# Designing a minibinder for a Stage 0 sporulation protein A homolog

The surface this binder covers combines exposed strands with an aromatic-rich helix, bordered by loops bearing acidic side chains. It belongs to the Stage 0 sporulation protein A homolog of Lacrimispora amygdalina, whose sequence here may represent a single domain. The binder has 66 residues arranged in two helices. Every structure and every effect on binding described here is predicted by computation rather than measured.

Target sequence: MIKIAVCDDDDKMILELKNKISGYMNETSYKAGIYAFSCAEDLLKSDILFDIVFLDIQMGGMTGMEAAKRIRQSGSECFLIFVTVLKEYVYDAFSVEASDYLLKPINSLSKPAAAKAKHRNF

Starting binder: MVRRVMRKFREKPRELVKDLKELAREGASPDEILRVWNREARKIGREFAYEIGEAMREERRERRRR

A model of the two together, with the target as the first chain:
């Protein structure tokens, strides 16, 4: 079973991402566990080994970029996808070897990271 | 089999980031970098989806043989 984390302090974004991921999983019959976190600290406290992490950068408290660095420092090789309104962190995302960098709103966006067992995009 | 596919496709983002770094060094804007990133990541995602589906079918076959 593939384990997916969604971390964003915006409840509407969490719901949107979970719906898009669930829709893809239904189409492909892949089994995935989807876990939502409203802050980076809760994501980092989880004992779950995630295969894919969708992560916002601008959150109250710890930023998503700080969380991504800690994830890599722990030795994780998960597919890390930033979903954010901020363009200016594109270069920083190289240092954590992100798999994709998606600008909000994601409804106008191809979902290549979701296609890593999750989403088709038209 | 599923784990092997996951490992195989973990290298793809690293290779893509190397290409994006070179593009940035050549003066590409953040918008251009994002266009390339999203395009190439979608290609990787399609390949991954195909291979993970094949691996899951193979694992079901192997379990039935026991």
């Amino acid at each position: 079973m593939i384990k997916i984390a969604v971390c964003d302090d915006d409840d509407k974004m969490i719901l949107e991402l979970k719906n898009k991921i669930s829709g893809y999983m239904n189409e492909t019959s892949y089994k995935a566990g989807i876990y939502a976190f409203s802050c980076a600290e809760d994501l980092l406290k989880s004992d779950i080994l995630f295969d894919i992490v969708f992560l916002d950068i601008q959150m109250g408290g710890m930023t998503g970029m700080e969380a991504a660095k800690r994830i890599r420092q722990s030795g994780s090789e998960c597919f890390l996808i930033f979903v954010t309104v901020l363009k200016e962190y594109v270069y920083d995302a190289f240092s954590v070897e992100a798999s994709d960098y998606l600008l909000k709103p994601i409804n106008s966006l191809s979902k290549p990271a979701a296609a890593k067992a999750k989403h088709r995009n038209f | 089999m599923v784990r092997r596919v996951m490992r195989k496709f973990r290298e793809k983002p690293r290779e893509l980031v190397k290409d994006l770094k070179e593009l940035a060094r050549e003066g590409a804007s953040p918008d251009e970098i994002l266009r390339v990133w999203n395009r190439e990541a979608r290609k990787i995602g399609r390949e991954f989806a195909y291979e993970i589906g094949e691996a899951m079918r193979e694992e079901r076959r192997e379990r039935r043989r026991r």

Each candidate introduces binder substitutions into the template, meaning the best design so far, and is compared with it.

## p.Ala41Gly + p.Ala49Pro

In helix 2, Ala41 rests against target Asp100, and the backbone of Ala49 hydrogen-bonds to target Tyr30. Can glycine and proline serve here?

Prediction: The pair is computed to be unfavorable, and no reliable binding arrangement emerges. Flexible glycine and proline, which lacks a backbone NH, may both destabilize the helix.

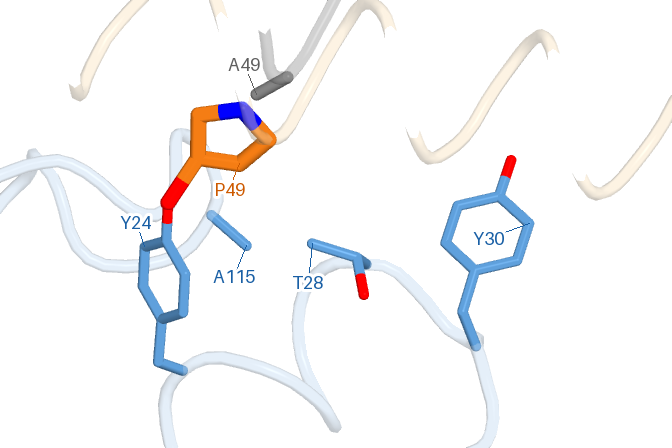
p.Ala49Pro near target Tyr24, Thr28 and Tyr30, with the old side chain gray, the new one orange and target residues blue. In every panel, a dashed line is a polar contact in that particular model; only those that persist from model to model count as bonds in the text.

## p.Val17Ile + p.Ala24Arg

On helix 1, Val17 touches target Phe94 and Ala24 touches target Tyr91. What do longer side chains do against these rings?

Prediction: They are predicted to be advantageous, and this candidate becomes the template. Ile17 keeps Phe94 and also reaches target Glu97, while Arg24 stays on Tyr91. Fuller coverage of the aromatic helix may outweigh binder Pro30 slipping away from Tyr91.

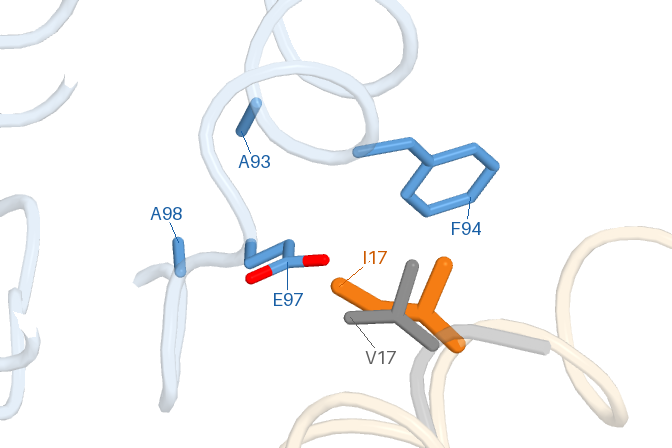
p.Val17Ile beside target Phe94 and Glu97.

## p.Lys21Leu + p.Leu34Phe + p.Ala41Val + p.Phe48Thr

Lys21 in helix 1 lies on target Phe94. In helix 2, Leu34 meets target Val90, Tyr101 and Leu103, Ala41 meets target Asp100, and Phe48 meets target Phe79. How does reshaping all four play out?

Prediction: The set is predicted to be severely damaging, leaving the binder's placement uncertain. Crowding at 34 or 41 and loss of the ring at 48 are plausible causes that cannot be separated.

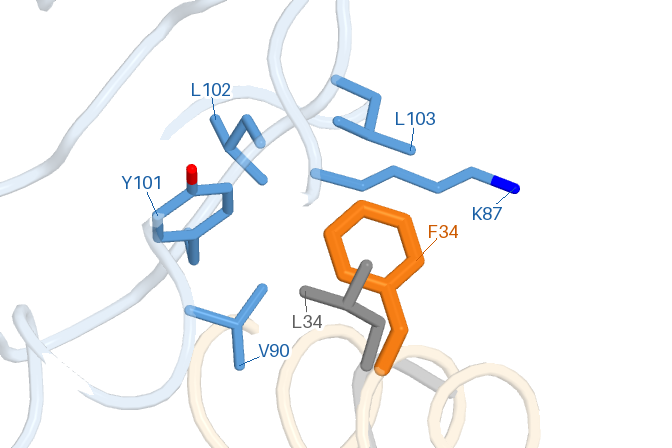
p.Leu34Phe, laid onto the earlier design's pose, among target Val90, Tyr101 and Leu103.

## p.Pro30Val + p.Ala49Leu

Within helix 2, Pro30 now only grazes target Tyr91, while Ala49 has its backbone hydrogen bond to target Tyr30. What follows from two branched hydrophobic residues?

Prediction: This candidate is computed to be strongly favorable and takes over as template. Val30 settles against target Val90 and Tyr91, and Leu49 against target Thr28, though binder Met56 leaves target Ile2. Added packing in two separate regions probably helps.

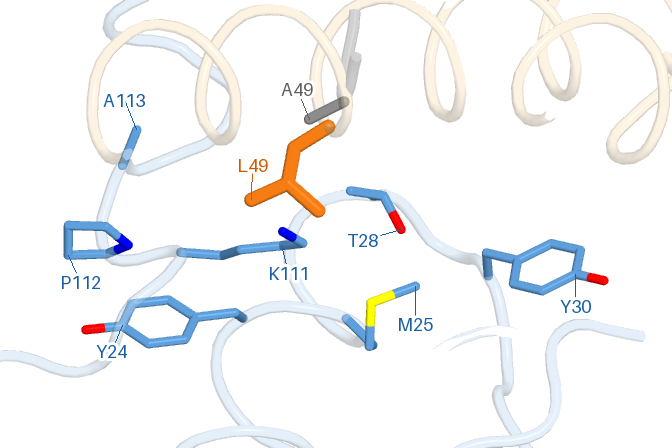
p.Ala49Leu near target Tyr24, Thr28 and Tyr30.

## p.Arg3Lys + p.Tyr50Asp

Arg3 in helix 1 forms a salt bridge with target Asp51, and Tyr50 in helix 2 leans on target Lys118. Can lysine and aspartate take their places?

Prediction: The exchange is predicted to be damaging. Neither new residue holds a lasting target contact, which may explain the decline. Complementary charges alone do not ensure a salt bridge.

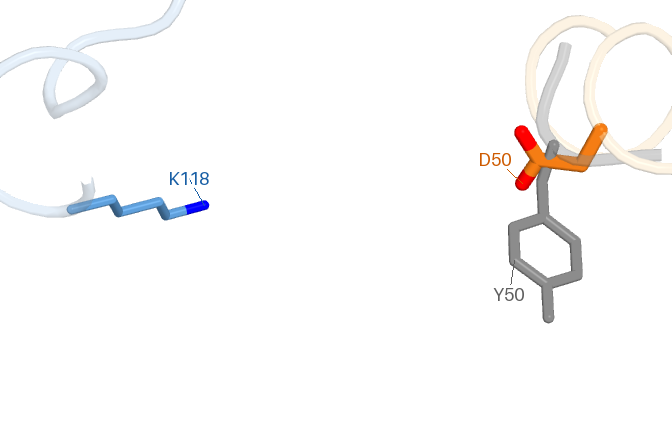
p.Tyr50Asp with target Lys118.

## p.Ala41Val + p.Phe48Ala

Along helix 2, Ala41 sits on target Asp100, and Phe48 now contacts target Ile2 and Lys111. What if the first grows and the second shrinks?

Prediction: The result is computed to be highly unfavorable, with no dependable model of the complex. As in the earlier candidate carrying Val41, the ring at 48 also disappears, so either change could be responsible.

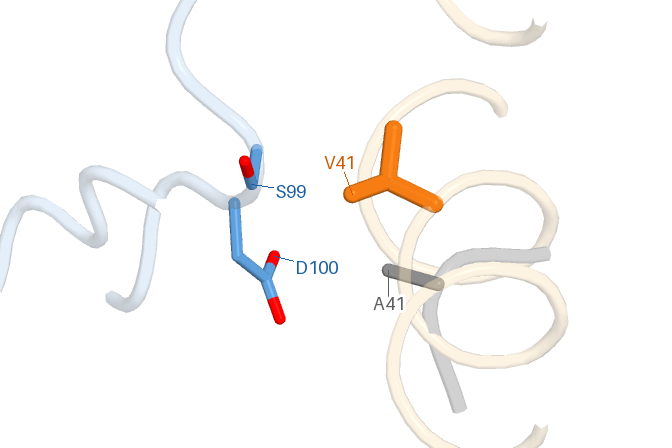
p.Ala41Val beside target Ser99 and Asp100.

## p.Pro13Thr + p.Tyr50Lys

Pro13 in helix 1 contacts target Phe79 and Ser99, while Tyr50 in helix 2 contacts target Lys118. How do threonine and lysine compare?

Prediction: Together they are predicted to be damaging. Thr13 retains only Ser99, and Lys50 merely brushes target Tyr30. Binder Arg10 gains a salt bridge to target Glu97 but approaches the like-charged target Arg72. Reduced packing may contribute in this setting.

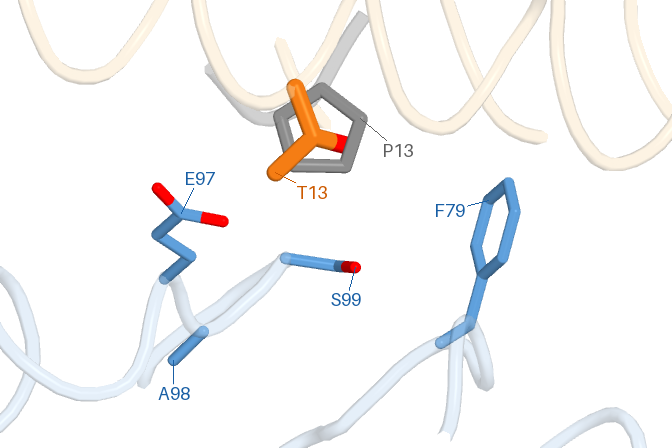
p.Pro13Thr near target Phe79, Glu97 and Ser99.

## p.Met6Lys + p.Pro13Thr + p.Arg35Glu + p.Phe48Tyr

In helix 1, Met6 touches target Asp51 and Phe79, and Pro13 touches target Phe79 and Ser99. In helix 2, Arg35 has no regular partner, and Phe48 touches target Ile2 and Lys111. What does this combination do?

Prediction: It is predicted to be advantageous and becomes the template, with the binder repositioned. Lys6 forms a salt bridge with Asp51 and a hydrogen bond to the backbone of target Phe50. Tyr48 hydrogen-bonds to the Asp51 backbone and lies against target Ile52 and Phe79. Thr13 moves to target Glu97, and Glu35 stays unengaged. The polar network around Asp51 plausibly outweighs binder Ile52 and Met56 leaving target Tyr30, though no substitution is isolated.

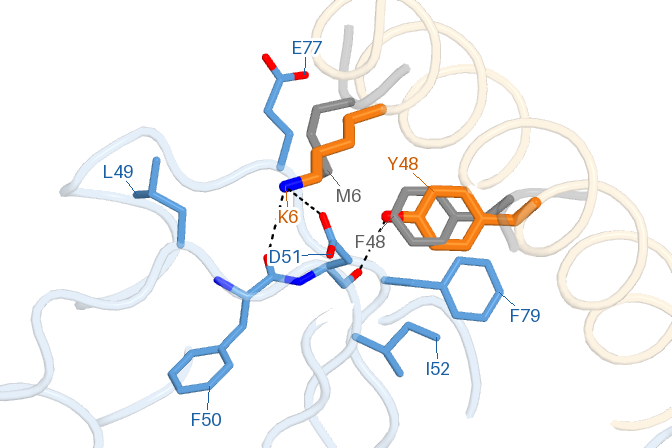
p.Met6Lys and p.Phe48Tyr around target Phe50, Asp51 and Phe79, with the old binder laid onto the new pose.

## p.Glu11Arg + p.Val30Ile + p.Gly53Ala

Glu11 in helix 1 has no consistent target contact. In helix 2, Val30 meets target Lys87, Val90 and Tyr91, and Gly53 skims target Ile2 and Tyr30. Do a charge reversal and two extra carbons matter?

Prediction: The trio is computed to be favorable and supplies the next template. Ile30 keeps Lys87 and Tyr91, Ala53 rests on Tyr30, and Arg11 finds no partner. Alanine may both improve packing and steady the helix.

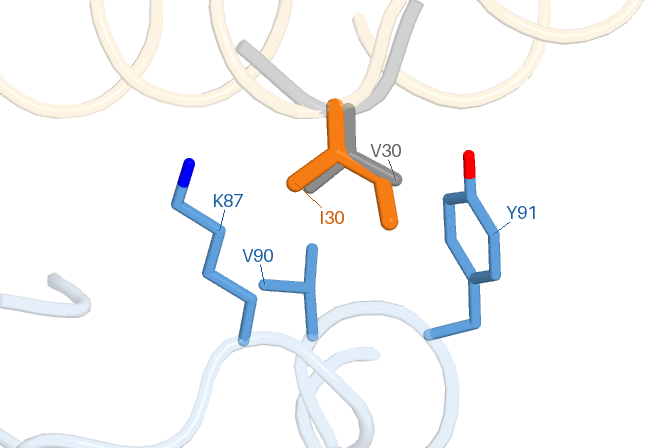
p.Val30Ile with target Lys87, Val90 and Tyr91.

## p.Arg14Tyr + p.Ile30Ala + p.Ala53Ile

Arg14 in helix 1 makes a salt bridge with target Glu97. In helix 2, Ile30 covers target Lys87 and Tyr91, and Ala53 touches target Tyr30. What happens when charge is removed and bulk redistributed?

Prediction: These substitutions are computed to be unfavorable. Tyr14 and Ala30 hardly reach their partners, and although Ile53 keeps Tyr30, binder Leu49 loses it. The missing salt bridge and thinner packing are likely costs.

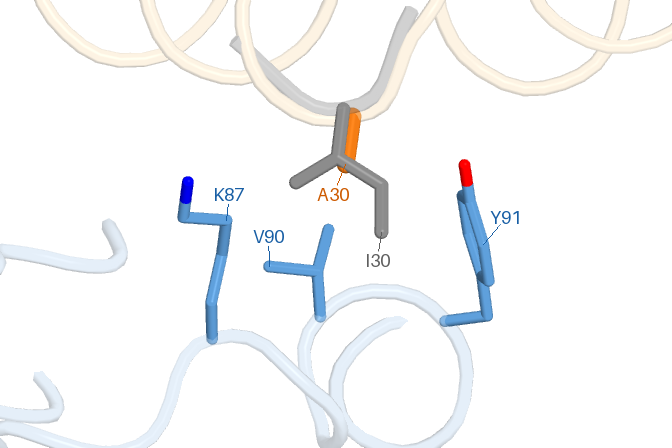
p.Ile30Ala with target Lys87, Val90 and Tyr91.

## p.Lys6Asp + p.Arg10Gly + p.Leu20Arg + p.Ile52Leu

On helix 1, Lys6 pairs with target Asp51, Arg10 bonds to target Glu97 and the backbone of target Ser76, and Leu20 touches target Phe94. Ile52 on helix 2 touches target Ile2. How does the interface respond?

Prediction: The set is predicted to be very damaging, and the binder finds no well-defined position. Asp6 would face another acid, Gly10 cannot form a salt bridge, and Arg20 brings charge to a hydrophobic contact, so several causes are possible.

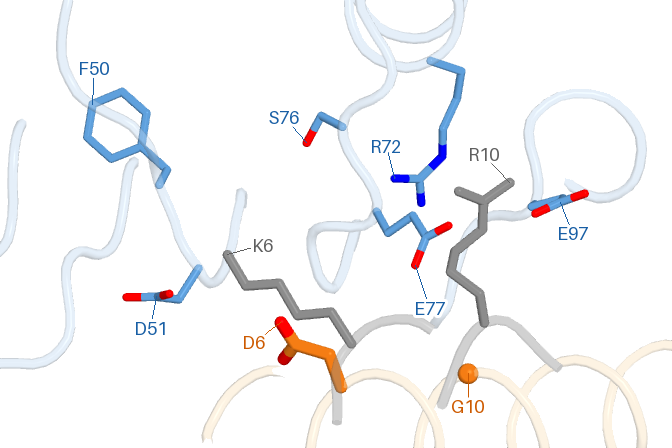
p.Arg10Gly and p.Lys6Asp near target Asp51, Ser76, Glu77 and Glu97.

## p.Tyr50Lys + p.Ile52Leu + p.Met56Lys + p.Arg66Gln

In helix 2, Tyr50 grazes target Tyr30, Ile52 contacts target Ile2, and Met56 contacts target Met1 and Ile2. Arg66, in the tail, lacks a partner. How sensitive is this end of the binder?

Prediction: The changes are predicted to be tolerated, with about equal standing, so the template stays. Lys50 and Gln66 engage as little as their predecessors. Leu52 adds target Asp51, and Lys56 adds a salt bridge to Asp51 and a hydrogen bond to the Met1 backbone. These extra contacts bring no evident net gain.

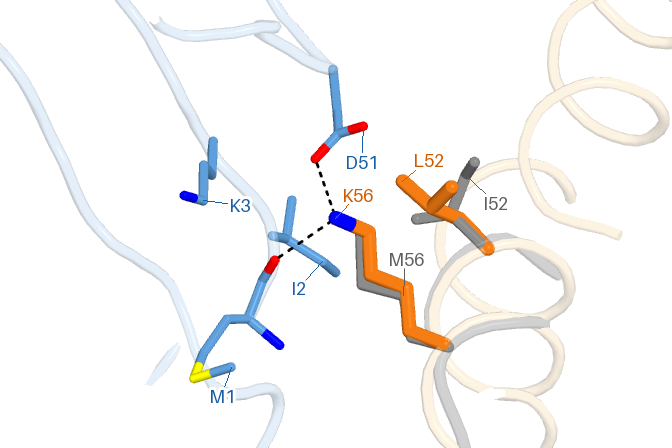
p.Met56Lys and p.Ile52Leu beside target Met1, Ile2 and Asp51.

## p.Gly45Val + p.Arg46His

Both positions lie in helix 2, with Gly45 just reaching target Phe79 and Arg46 just reaching target Tyr24. What do valine and histidine offer?

Prediction: The pair is computed to be unfavorable. Val45 now packs against Phe79, and His46 remains marginal at Tyr24. The contacts do not explain the outcome.

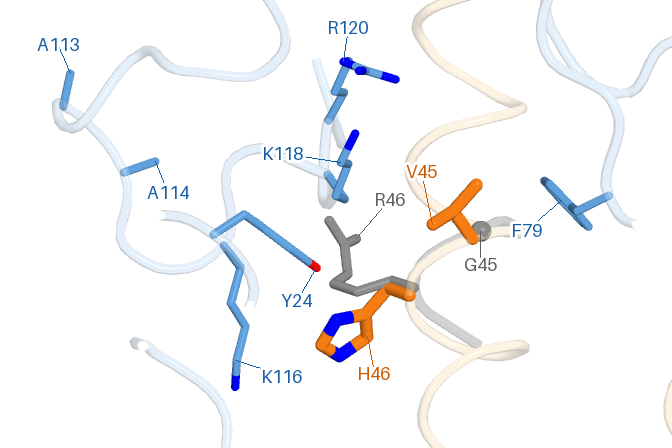
p.Arg46His and p.Gly45Val near target Tyr24 and Phe79.

## p.Val2Ala + p.Ile30Met + p.Arg42Ser + p.Lys43Glu

Val2 in helix 1 brushes target Asp51. In helix 2, Ile30 lies on target Lys87 and Tyr91, Arg42 skims target Ser108 and Ala113, and Lys43 is unengaged. Are these mostly peripheral positions free to vary?

Prediction: This combination is predicted to be damaging. Met30 trades Lys87 for target Val90, Ser42 only skims the target's tail, and Ala2 and Glu43 hold no contact. Flexible methionine may fit less well than a branched residue, but the evidence is weak.

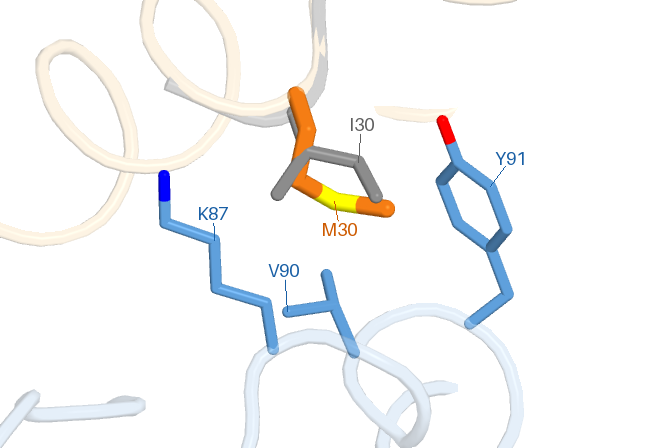
p.Ile30Met with target Lys87, Val90 and Tyr91.

## p.Lys6Glu + p.Ile33Met + p.Arg46Ile

Lys6 in helix 1 engages target Phe50, Asp51 and Glu77. In helix 2, Ile33 touches target Tyr91, and Arg46 grazes target Tyr24. What comes of an acid and two hydrophobic replacements?

Prediction: They are computed to be strongly unfavorable. Glu6 sits near Asp51, and binder Arg7 loses its salt bridge to Glu77. Met33 adds target Phe94, while Ile46 disengages. Repulsion is the likeliest explanation, consistent with the earlier Asp6 candidate.

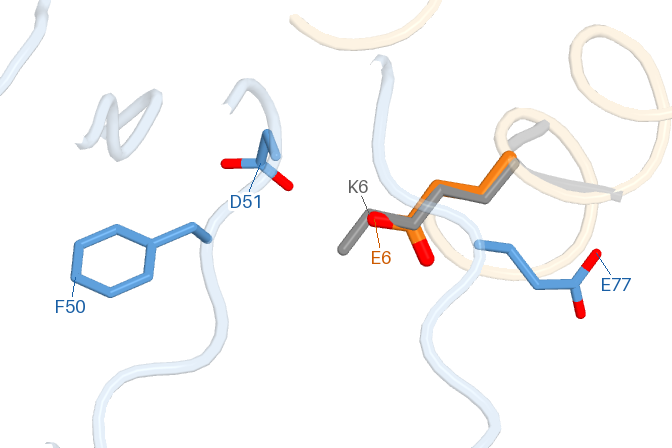
p.Lys6Glu facing target Phe50, Asp51 and Glu77.

## p.Trp37Phe + p.Tyr48His

In helix 2, Trp37 spans target Val90, Ala93, Phe94 and Ala98 through Tyr101, hydrogen-bonding to the Ser99 backbone. Tyr48 contacts target Asp51, Ile52 and Phe79. Are smaller rings enough?

Prediction: The smaller rings are predicted to be severely damaging. Phe37 loses Ala93, Ala98 and the hydrogen bond, for which it has no donor. His48 keeps only Phe79, and binder Arg7 loses its salt bridge to target Glu77. Both sites probably need ring size together with a well-placed donor.

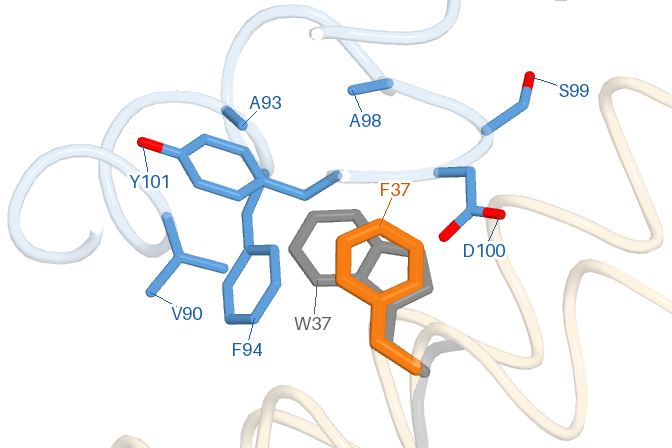
p.Trp37Phe among target Val90, Phe94, Ser99 and Tyr101.

## p.Leu34Lys + p.Tyr50Asp

Leu34 in helix 2 nestles among target Val90, Tyr101 and Leu103, while Tyr50, further along, brushes target Tyr30. How do charges fare here?

Prediction: This candidate is computed to be highly unfavorable. Lys34 retains only Leu103, and binder Arg10 stops packing against target Arg72. Asp50 gains a hydrogen bond to Tyr30, which probably cannot offset placing charge in a hydrophobic patch.

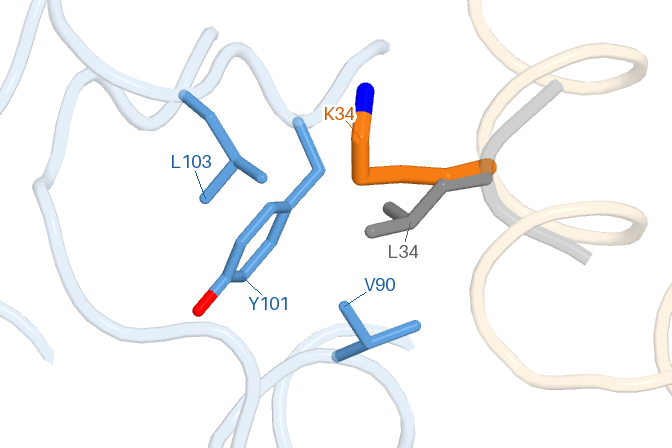
p.Leu34Lys beside target Val90, Tyr101 and Leu103.

## p.Arg10Leu + p.Ile52Pro

Arg10 in helix 1 bonds to target Ser76 and Glu97 and touches target Glu77, but lies near positively charged target Arg72. Ile52 in helix 2 contacts target Ile2. What do leucine and proline change?

Prediction: The pair is predicted to be very damaging. The binder shifts, with Leu10 on Glu77 and target Phe79, and Pro52 on target Tyr30. Binder Lys6 and Tyr48 lose their hydrogen bonds to the target backbone. Lost polar bonds and a distorted helix may outweigh any relief of repulsion.

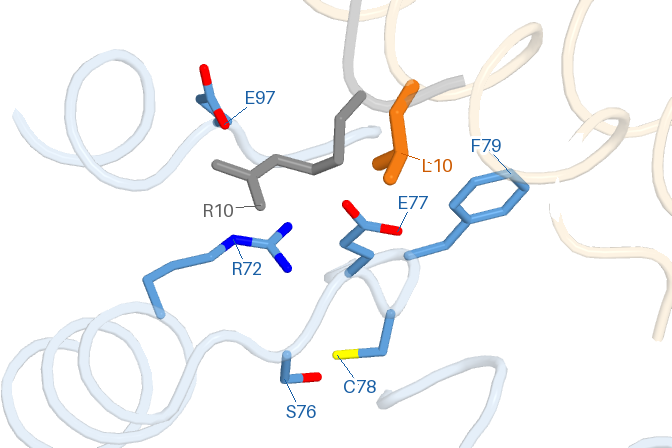
p.Arg10Leu near target Arg72, Glu77, Phe79 and Glu97.

## The resulting design

The best design overall is the template established by p.Glu11Arg + p.Val30Ile + p.Gly53Ala. It is computed to be strongly favorable relative to the start, with a confidently modelled interface. Measured from the starting sequence, it carries p.Met6Lys + p.Glu11Arg + p.Pro13Thr + p.Val17Ile + p.Ala24Arg + p.Pro30Ile + p.Arg35Glu + p.Phe48Tyr + p.Ala49Leu + p.Gly53Ala.

Final binder: MVRRVKRKFRRKTRELIKDLKELRREGASIDEILEVWNREARKIGREYLYEIAEAMREERRERRRR

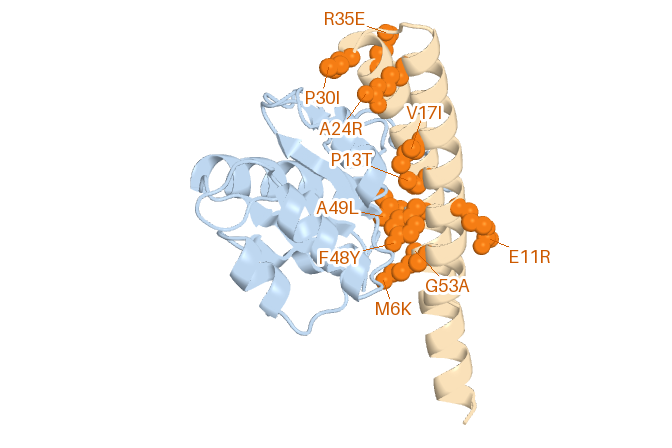
The whole final complex, with the target pale blue, the binder pale orange and side chains that differ from the start as orange spheres.

## What does this target want from a binder?

Because every candidate combines substitutions, preferences at individual positions remain inferences. The predictions favor a hydrophobic center, with binder Trp37 reaching the backbone of target Ser99 and Leu34 against target Val90, Tyr101 and Leu103. Beside them, binder Asn38 hydrogen-bonds to target Asp100 and Tyr101, and small Ala41 rests on Asp100. Target Tyr91 and Phe94 suit nonpolar coverage, including binder Ile17, Leu20 and valine or isoleucine at 30.

At the acidic rim, the predictions favor binder Lys6, Arg7, Arg10 and Arg14 facing target Asp51, Glu77 and Glu97. Binder Tyr48 offers both a ring for target Phe79 and a donor for the Asp51 backbone, while Leu49 and Ala53 cover target Tyr30.

The predictions argue against acids at binder position 6, removing the arginines at 10 or 14, charge or extra bulk at 34, smaller side chains at 37 or 48, and new glycines or prolines within the helices.